The target is the Type I restriction enzyme R protein N-terminal domain-containing protein from Bdellovibrio.

Target sequence: MKVVSLILGLLLSVSTASADWAQDFSELKDIPRSYEDSGAICEEVARLEMQRTYPAPQYKVEVGIAYGDGTRTIGELDVVIFDNNLNKVLKIAEVKCWKDVRAGLQKAQEQRARFLKYNRSGKPLFFRSTSTKQTFEKEQFAFVKEFFSIAQKGSAAQGFEVELEYTLKEMHQHRADMLRCQSQGQCAKP

Starting minibinder sequence: DDDDDFDDLNEEEWEEYERLFKRHFGRFEREVDALADGGQPLTPAVVSRLFDEMKSDFLRAARRIR

Computed backbone of the complex, before any changes:
């Protein structure tokens, strides 16, 4: 009745970080994202890991929301976690998978401070997905509970709140995998 | 398999590493387009081989950043 399940479980236990990547790869292959920017793989991995922490259908994780004053883009929010029951943004994160981890954290903190300054200024803000072009209302961003930072495995020692499952070296290998797959016509292109 | 040789690059060197990659990847893309236009079979295996050749050439060039 259930012996086959034990054998399958044993095979999965032999699977290491590469087994995790096989699942993540299968989820990313149909997302039409450009991986020319070296940080793109890190952002898309962050989407997957955050969506697991904040599961659908209550939560929706978006990657890449630009904000601006109506005439220019001021900045971009890397990860935005919506509470669909409230139709509001719950949390925002900056993703920085830099070789210089300390400099990456400083940059994430600067981007956080800039957004908060603008969001609190009373000036009009306009929000738009960089991938889907969907717009969002400023009021959805009025009650952000947390703005945190995300980086590669090992980054918490330098003060990042969230570590992803992969090292920087693994992220570069994963980016190459996505670029190869897209070039072969086996993965969605932007 | 010499990606480990670049673990110690500083940020400025990392920017040059990225510029080199974009240059070599762009050449690879144009090569794939040219083969498609020339009527050669362009299978996933052929594209993967060309990708590996590009990666090897890129890494050879990138070693001169140091």
């Amino acid at each position: 009745m259930k012996v086959v399940s034990l054998i399958l479980g044993l095979l999965l236990s032999v699977s290491t970080a590469s087994a995790d990547w096989a699942q993540d790869f299968s989820e990313l292959k149909d997302i039409p994202r450009s991986y020319e920017d070296s940080g793109a793989i890190c952002e898309e991995v962050a989407r997957l890991e955050m969506q697991r922490t904040y599961p659908a259908p209550q939560y929706k994780v978006e990657v890449g929301i630009a904000y601006g004053d109506g005439t220019r883009t001021i900045g971009e929010l890397d990860v935005v976690i919506f509470d669909n029951n409230l139709n509001k943004v719950l949390k925002i994160a900056e993703v920085k998978c830099w070789k210089d981890v300390r400099a990456g954290l400083q940059k994430a903190q600067e981007q956080r401070a800039r957004f908060l300054k603008y969001n609190r200024s009373g000036k009009p803000l306009f929000f738009r997905s960089t991938s889907t072009k969907q717009t969002f209302e400023k009021e959805q961003f009025a009650f952000v509970k947390e703005f945190f930072s995300i980086a590669q495995k090992g980054s918490a020692a330098q003060g990042f709140e969230v570590e992803l499952e992969y090292t920087l070296k693994e992220m570069h290998q994963h980016r190459a995998d996505m670029l190869r797959c897209q070039s072969q016509g086996q993965c969605a292109k932007p | 398999d010499d990606d480990d040789d670049f673990d110690d690059l500083n940020e400025e060197e990392w920017e040059e590493y990225e510029r080199l990659f974009k240059r070599h990847f762009g050449r690879f893309e144009r090569e794939v387009d040219a083969l498609a236009d020339g009527g050669q079979p362009l299978t996933p295996a052929v594209v993967s081989r060309l990708f590996d050749e590009m990666k090897s050439d890129f890494l050879r060039a990138a070693r001169r950043i140091r």

All structures and effects on binding described here are computed predictions, and none has been tested experimentally.

## Candidate 1: D4E+P44H

With D4E+P44H, the binder's predicted grip on the target loosened sharply. In the starting design, our first baseline, binder Asp4 formed a salt bridge from a loop to target Lys169, while Pro44 in helix 2 rested against target Gln184 and made a backbone hydrogen bond to it. The candidate had no reliable pose, so neither replacement could be singled out.

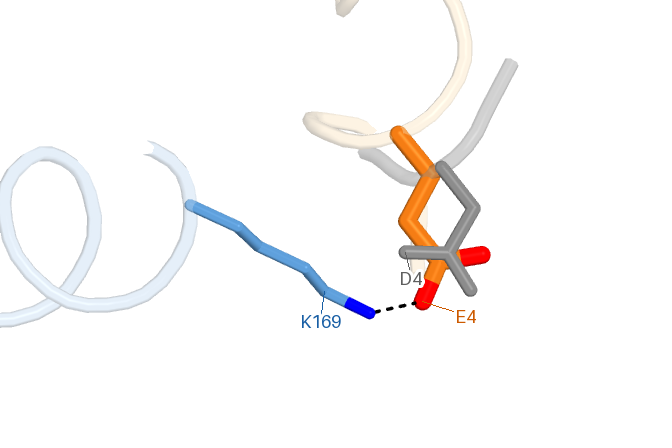
D4E near target Lys169, with the old side chain in gray, the new one in orange and the target in blue. Dashes in these pictures mark polar contacts in a single prediction; the text follows the consensus of the predictions, so the two can differ.

## Candidate 2: D4P+D7E

The modeled affinity of D4P+D7E roughly equaled that of the baseline, which stayed in place. Binder Pro4 lost the salt bridge to target Lys169, and Glu7 only grazed target Lys99, where Asp7 had made a backbone hydrogen bond. New packing may have compensated: binder Phe6 met target Lys169, and binder Tyr17 met target His172.

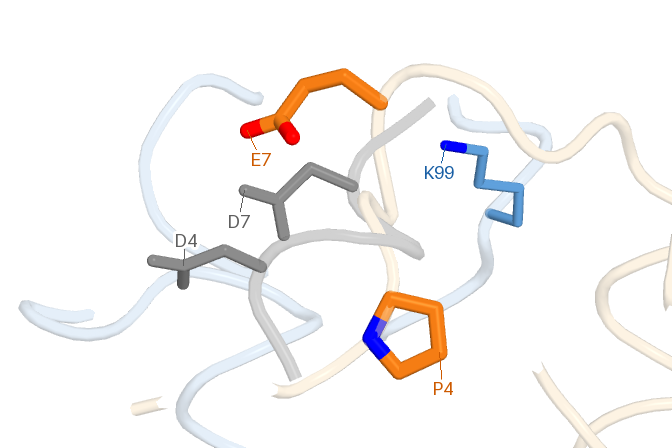
D4P+D7E with target Lys99, the old binder laid onto the new pose.

## Candidate 3: D4Y+K22Y+V47Y

The computed effect of D4Y+K22Y+V47Y on binding was strongly unfavorable. In the baseline, binder Asp4 paired with target Lys169, Lys22 touched target Glu36, and Val47 sat against target Ser183 and Gln184. A tyrosine may have been too bulky for the valine's place, but without a dependable pose that remained a guess.

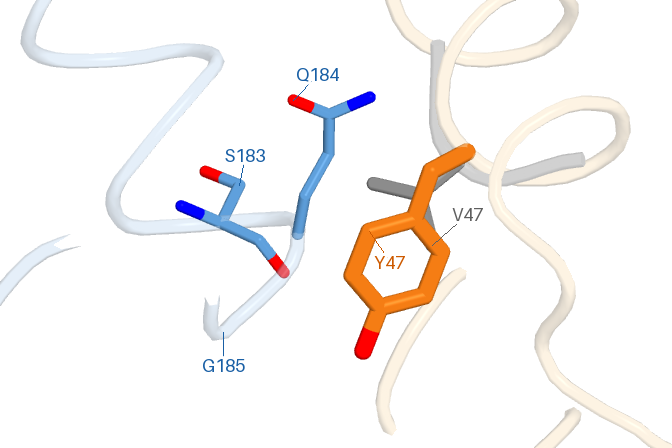
V47Y near target Ser183, Gln184 and Gly185, overlaid on the baseline pose.

## Candidate 4: P44D+S48N

The takeaway for P44D+S48N was that predicted binding deteriorated. Both positions lay in the binder's helix 2, where Pro44 had contacted target Gln184 and Ser48 had hydrogen-bonded to target Arg180. Aspartate and asparagine can form hydrogen bonds too, but no convincing complex emerged to show them doing so.

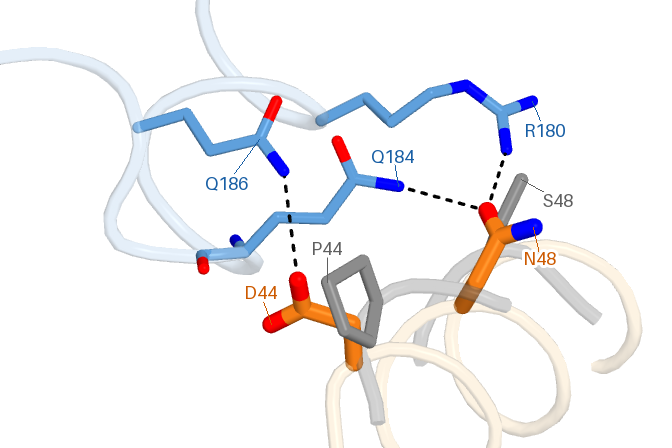
P44D+S48N beside target Arg180, Gln184 and Gln186.

## Candidate 5: D4E+F28W

The modeled grip of D4E+F28W was far looser than the baseline's. Both replacements enlarged a contacting side chain: Asp4 had paired with target Lys169, and Phe28 in helix 1 had leaned on target Ser183. The new placement was uncertain. D4E had now appeared in two poor candidates, though never alone.

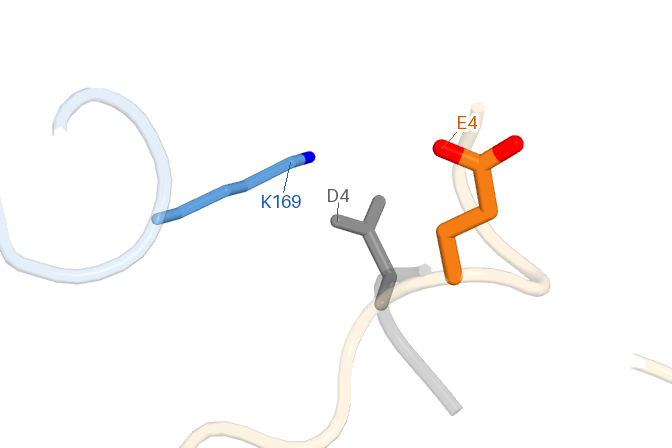
D4E near target Lys169, overlaid on the baseline pose.

## Candidate 6: R23E+F25Y+P44V

The predicted affinity of R23E+F25Y+P44V trailed the baseline's. In helix 1, binder Tyr25 kept phenylalanine's contact with target Leu179, reached target Glu36 and hydrogen-bonded to target Ser183. Position 23 made no lasting contact either way. Binder Val44 still touched target Gln184 but lacked the backbone hydrogen bond, and binder Ser48 traded its backbone bond to target Arg180 for a hydrogen bond to Gln184. These mixed changes did not clearly explain the decline.

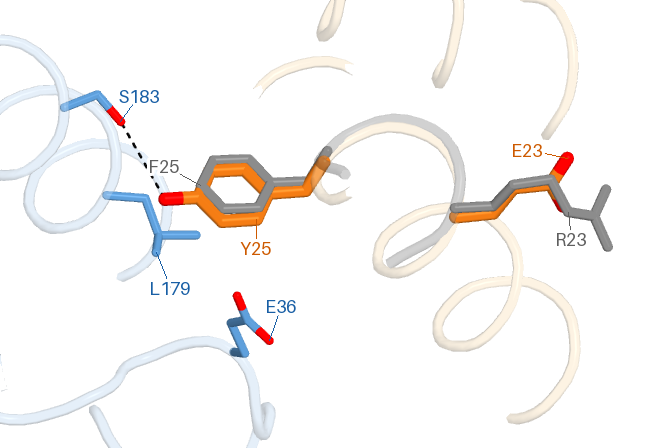
F25Y and R23E with target Glu36, Leu179 and Ser183.

## Candidate 7: E18D+F28E

E18D+F28E had a very unfavorable predicted effect on binding. Binder Glu18 in helix 1 had formed a salt bridge with target Arg175, which the shorter aspartate might struggle to reach. F28E also put a charge where an aromatic ring had covered target Ser183. No trustworthy pose was available to check either idea.

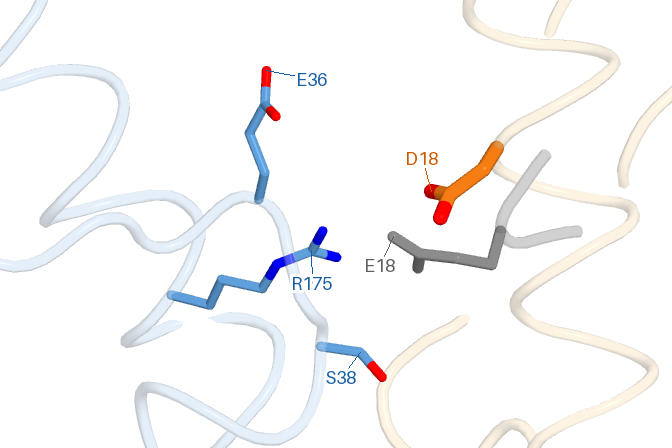
E18D near target Glu36, Ser38 and Arg175, overlaid on the baseline pose.

## Candidate 8: F6I+K55Y

For F6I+K55Y, the upshot was a large improvement in predicted binding. In the binder's loop, Phe6 had only brushed target Lys99, whereas Ile6 settled against target Lys169. In helix 2, Lys55 had lacked a steady partner, whereas Tyr55 covered target Ala176. Both plausibly buried more nonpolar surface, since even lysine offers a hydrocarbon stem, although their contributions could not be separated.

Elsewhere, binder Leu9 and Glu11 gained hydrogen bonds to target Lys99 and Asp100, and binder Trp14 reached target Leu168, while Pro44 and Ser48 in helix 2 gave up some contact. This candidate became the baseline.

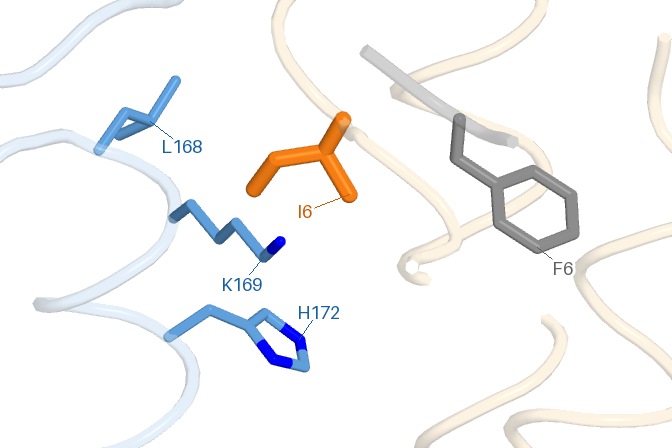
F6I beside target Leu168, Lys169 and His172.

## Candidate 9: E11R+F51N

E11R+F51N greatly loosened the computed grip relative to the new baseline. Binder Glu11 had hydrogen-bonded to the backbone of target Asp100, and Phe51 in helix 2 had spanned target Ala176, Leu179 and Arg180. A small, polar asparagine would probably cover that patch poorly, but the pose was unresolved and E11R may also have mattered.

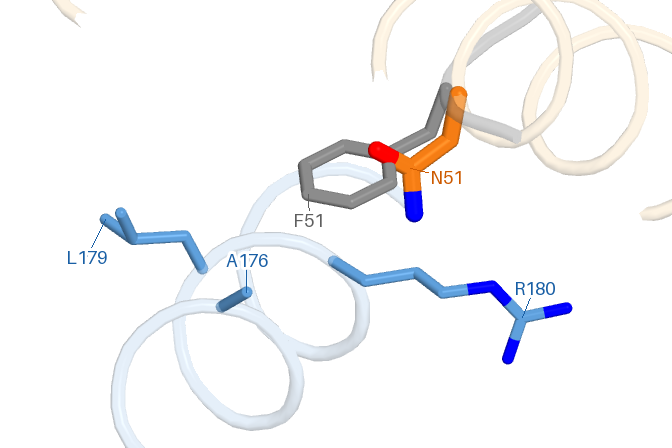
F51N near target Ala176, Leu179 and Arg180, overlaid on the baseline pose.

## Candidate 10: E18D+F51H

The expected affinity of E18D+F51H fell far below the baseline's. Histidine kept a ring at binder position 51, but a more polar one, perhaps ill suited to target Ala176 and Leu179. E18D again shortened the acid that had paired with target Arg175. The binder could not be placed reliably, and either change could have been responsible.

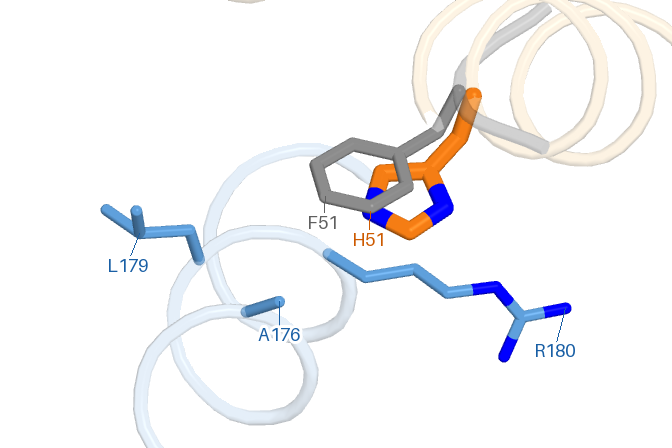
F51H near target Ala176, Leu179 and Arg180, overlaid on the baseline pose.

## Candidate 11: F21M+V47H

The modeled effect of F21M+V47H on binding was severely unfavorable. Binder Phe21 in helix 1 had lain across target Arg175 and Leu179, and Val47 against target Ser183 and Gln184. Flexible methionine and polar histidine may have matched those surfaces less well, though no credible pose showed how.

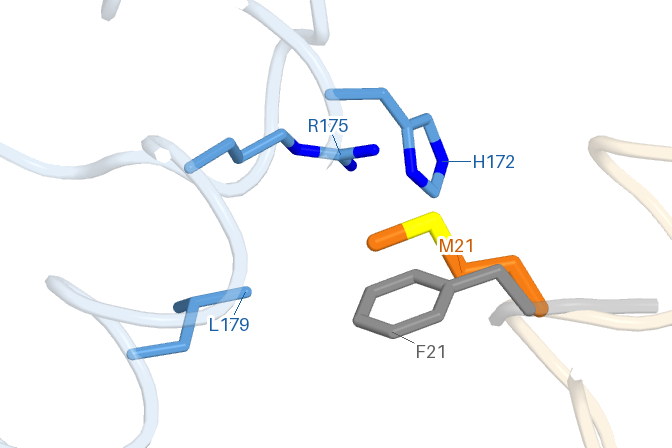
F21M near target His172, Arg175 and Leu179, overlaid on the baseline pose.

## Candidate 12: I6F+E18Q

The verdict on I6F+E18Q was that predicted binding worsened. The restored binder Phe6 contacted target Lys169, as isoleucine had. Neutral Gln18, however, lost the salt bridge to target Arg175 and merely skimmed target Ser38 and His172. The missing charge was a plausible cause, though the reversion may have contributed.

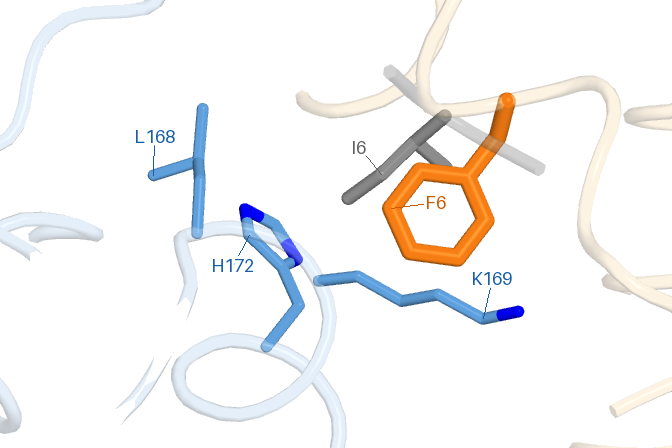
I6F beside target Leu168, Lys169 and His172.

## Candidate 13: F28Q+S48W

With F28Q+S48W, the predicted grip slackened. The binder adopted a different pose, in which position 28 left target Ser183 and scarcely reached target Gln109. Binder Ser48 had engaged target Arg180 and Gln184; Trp48 instead lay among target Leu105, Gln109, Arg112, Ser149 and Glu161, hydrogen-bonding to the backbone of Gly159. A well-surrounded tryptophan apparently did not make up for leaving the original site.

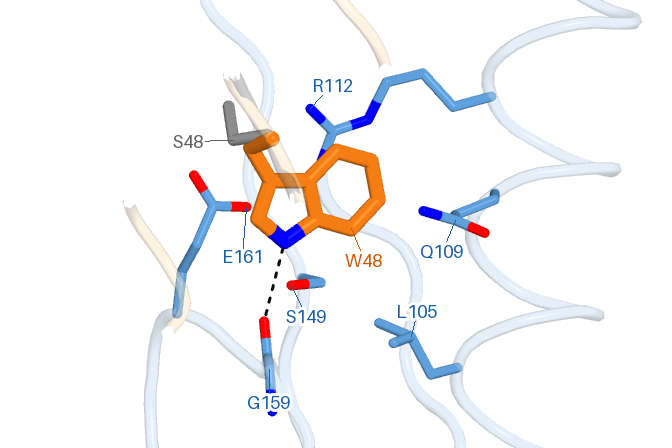
S48W with target Leu105, Gln109, Arg112, Ser149, Gly159 and Glu161, the old binder laid onto the new pose.

## Candidate 14: F21E+S48D

The computed affinity of F21E+S48D lagged behind the baseline's. Both new acids found partners: Glu21 paired with target Arg175 and hydrogen-bonded to His172, while Asp48 paired with target Arg180 and hydrogen-bonded to Gln184. But Phe21's packing against target Leu179 vanished, binder Glu18 lost its bridge to Arg175, and binder Glu11 released target Asp100. Glu21 seemed to have taken over an existing salt bridge at the cost of a nonpolar contact.

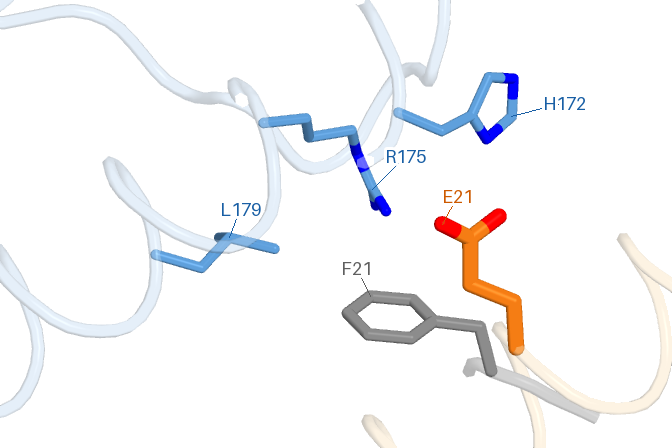
F21E beside target His172, Arg175 and Leu179.

## Candidate 15: E29R+P44I

The predicted effect of E29R+P44I on binding was favorable. Binder Glu29 in helix 1 had no steady partner, but reversing its charge let Arg29 form a salt bridge with target Glu36. Binder Ile44 nestled against target Gln184 and Gln186, which proline had only grazed in this baseline.

Either gain may have outweighed the hydrogen bonds lost between binder Glu11 and target Asp100 and between binder Ser48 and target Arg180. Ser48 bonded to Gln184 instead. Both replacements joined the baseline.

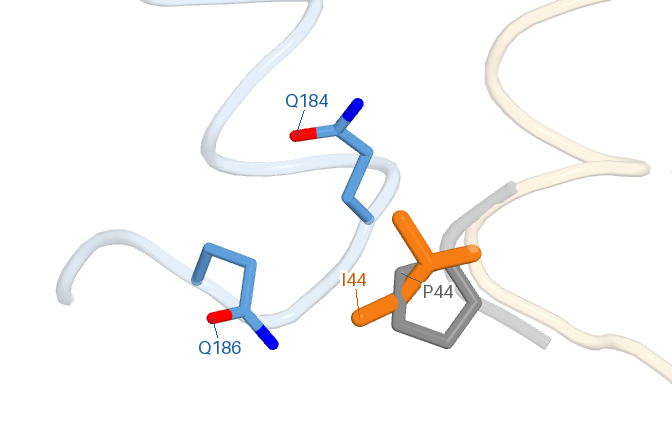
P44I beside target Gln184 and Gln186.

## Candidate 16: D3F+W14Y+F21E

The takeaway for D3F+W14Y+F21E was a decline in modeled binding. Binder Phe3 made no steady contact. Tyr14 in helix 1 kept tryptophan's contacts with target Lys99 and Leu168, adding packing and a hydrogen bond to target His172. As before, Glu21 gave up target Leu179 and paired with target Arg175 while binder Glu18 lost that bridge, making F21E the leading suspect.

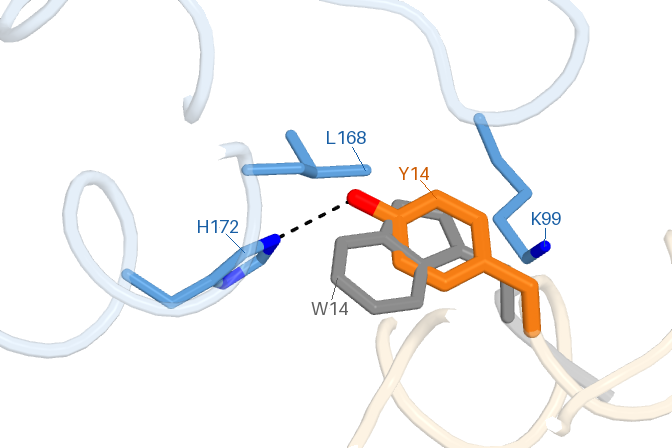
W14Y beside target Lys99, Leu168 and His172.

## Candidate 17: G26R+G38A

G26R+G38A neither tightened nor loosened the predicted grip appreciably. Both sites lay in the binder's helix 1 and lacked steady target contacts before and after, consistent with the flat result. Binder Ile6 picked up a backbone hydrogen bond to target Lys99, but the baseline was retained.

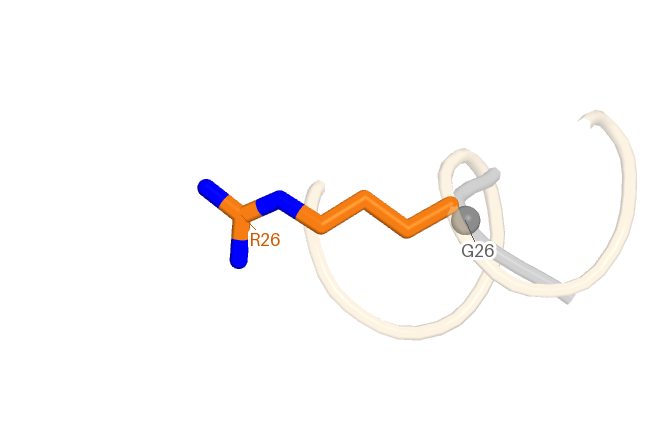
G26R, with no target residue close enough to be drawn.

## Candidate 18: D3F+N10T+W14Y

The predicted affinity of D3F+N10T+W14Y exceeded the baseline's, and all three replacements were kept. Binder loop positions 3 and 10 had no steady partners before or after. Tyr14 again preserved the contacts with target Lys99 and Leu168 while packing against and hydrogen-bonding to target His172. That histidine also gained contact with binder Ile6 and a hydrogen bond with binder Glu18.

Closer engagement of His172 was a plausible explanation, although W14Y was never tried alone. The contrast with candidate 16 also pointed toward keeping Phe21, with the caveat that N10T differed too.

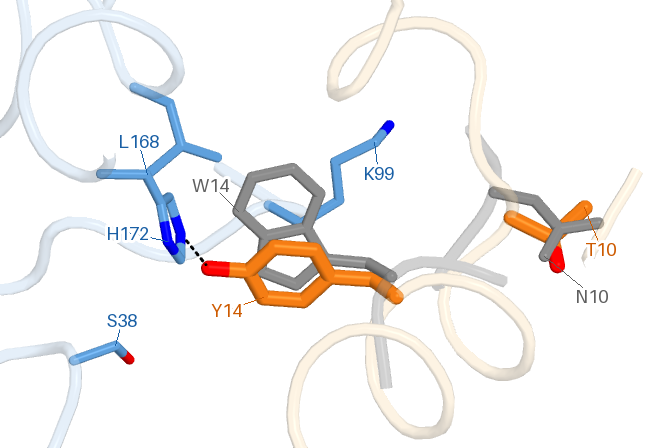
W14Y and N10T with target Ser38, Lys99, Leu168 and His172.

## The resulting design

Candidate 18 was the best overall, with far better predicted binding than the start. It carried D3F+F6I+N10T+W14Y+E29R+P44I+K55Y.

Final sequence: DDFDDIDDLTEEEYEEYERLFKRHFGRFRREVDALADGGQPLTIAVVSRLFDEMYSDFLRAARRIR

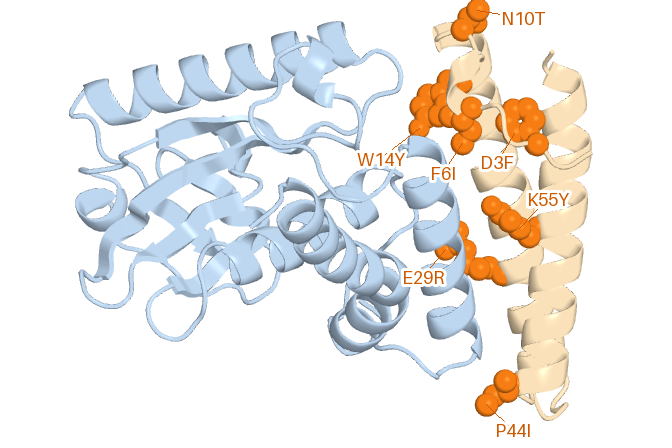
The whole final complex, with the target in pale blue, the binder in pale orange and side chains that differ from the start as orange spheres.

## What this target wants

The predictions favored broad, largely nonpolar coverage of the target's helical stretch from Leu168 to Gln184. At its center, binder Phe21, Phe25 and Phe51 surrounded target Leu179, with aromatic Tyr55 on target Ala176. At one end, binder Phe28 and the aliphatic Ile44 and Val47 covered target Ser183, Gln184 and neighboring Gln186. At the other, binder Ile6 and Tyr14 met target Leu168 and His172, the tyrosine supplying both a ring and a hydrogen bond.

Around that core, the favored design matched charges: binder Asp4, Glu18 and Asp52 paired with target Lys169, Arg175 and Arg180, respectively, and binder Arg29 with target Glu36. The Asp4 bridge appeared dispensable in one candidate. Small, polar binder Ser48 bonded to target Gln184, and the binder's loop backbone held target Lys99.

Because replacements always came in groups, the cautions are inferences. The predictions argued against shortening or neutralizing binder Glu18, putting polar side chains at positions 21, 28 or 51, and adding bulky rings at 47 or 48. They favored adding contacts at the edges while preserving the phenylalanine core, even where replacing one of its rings offered a new salt bridge.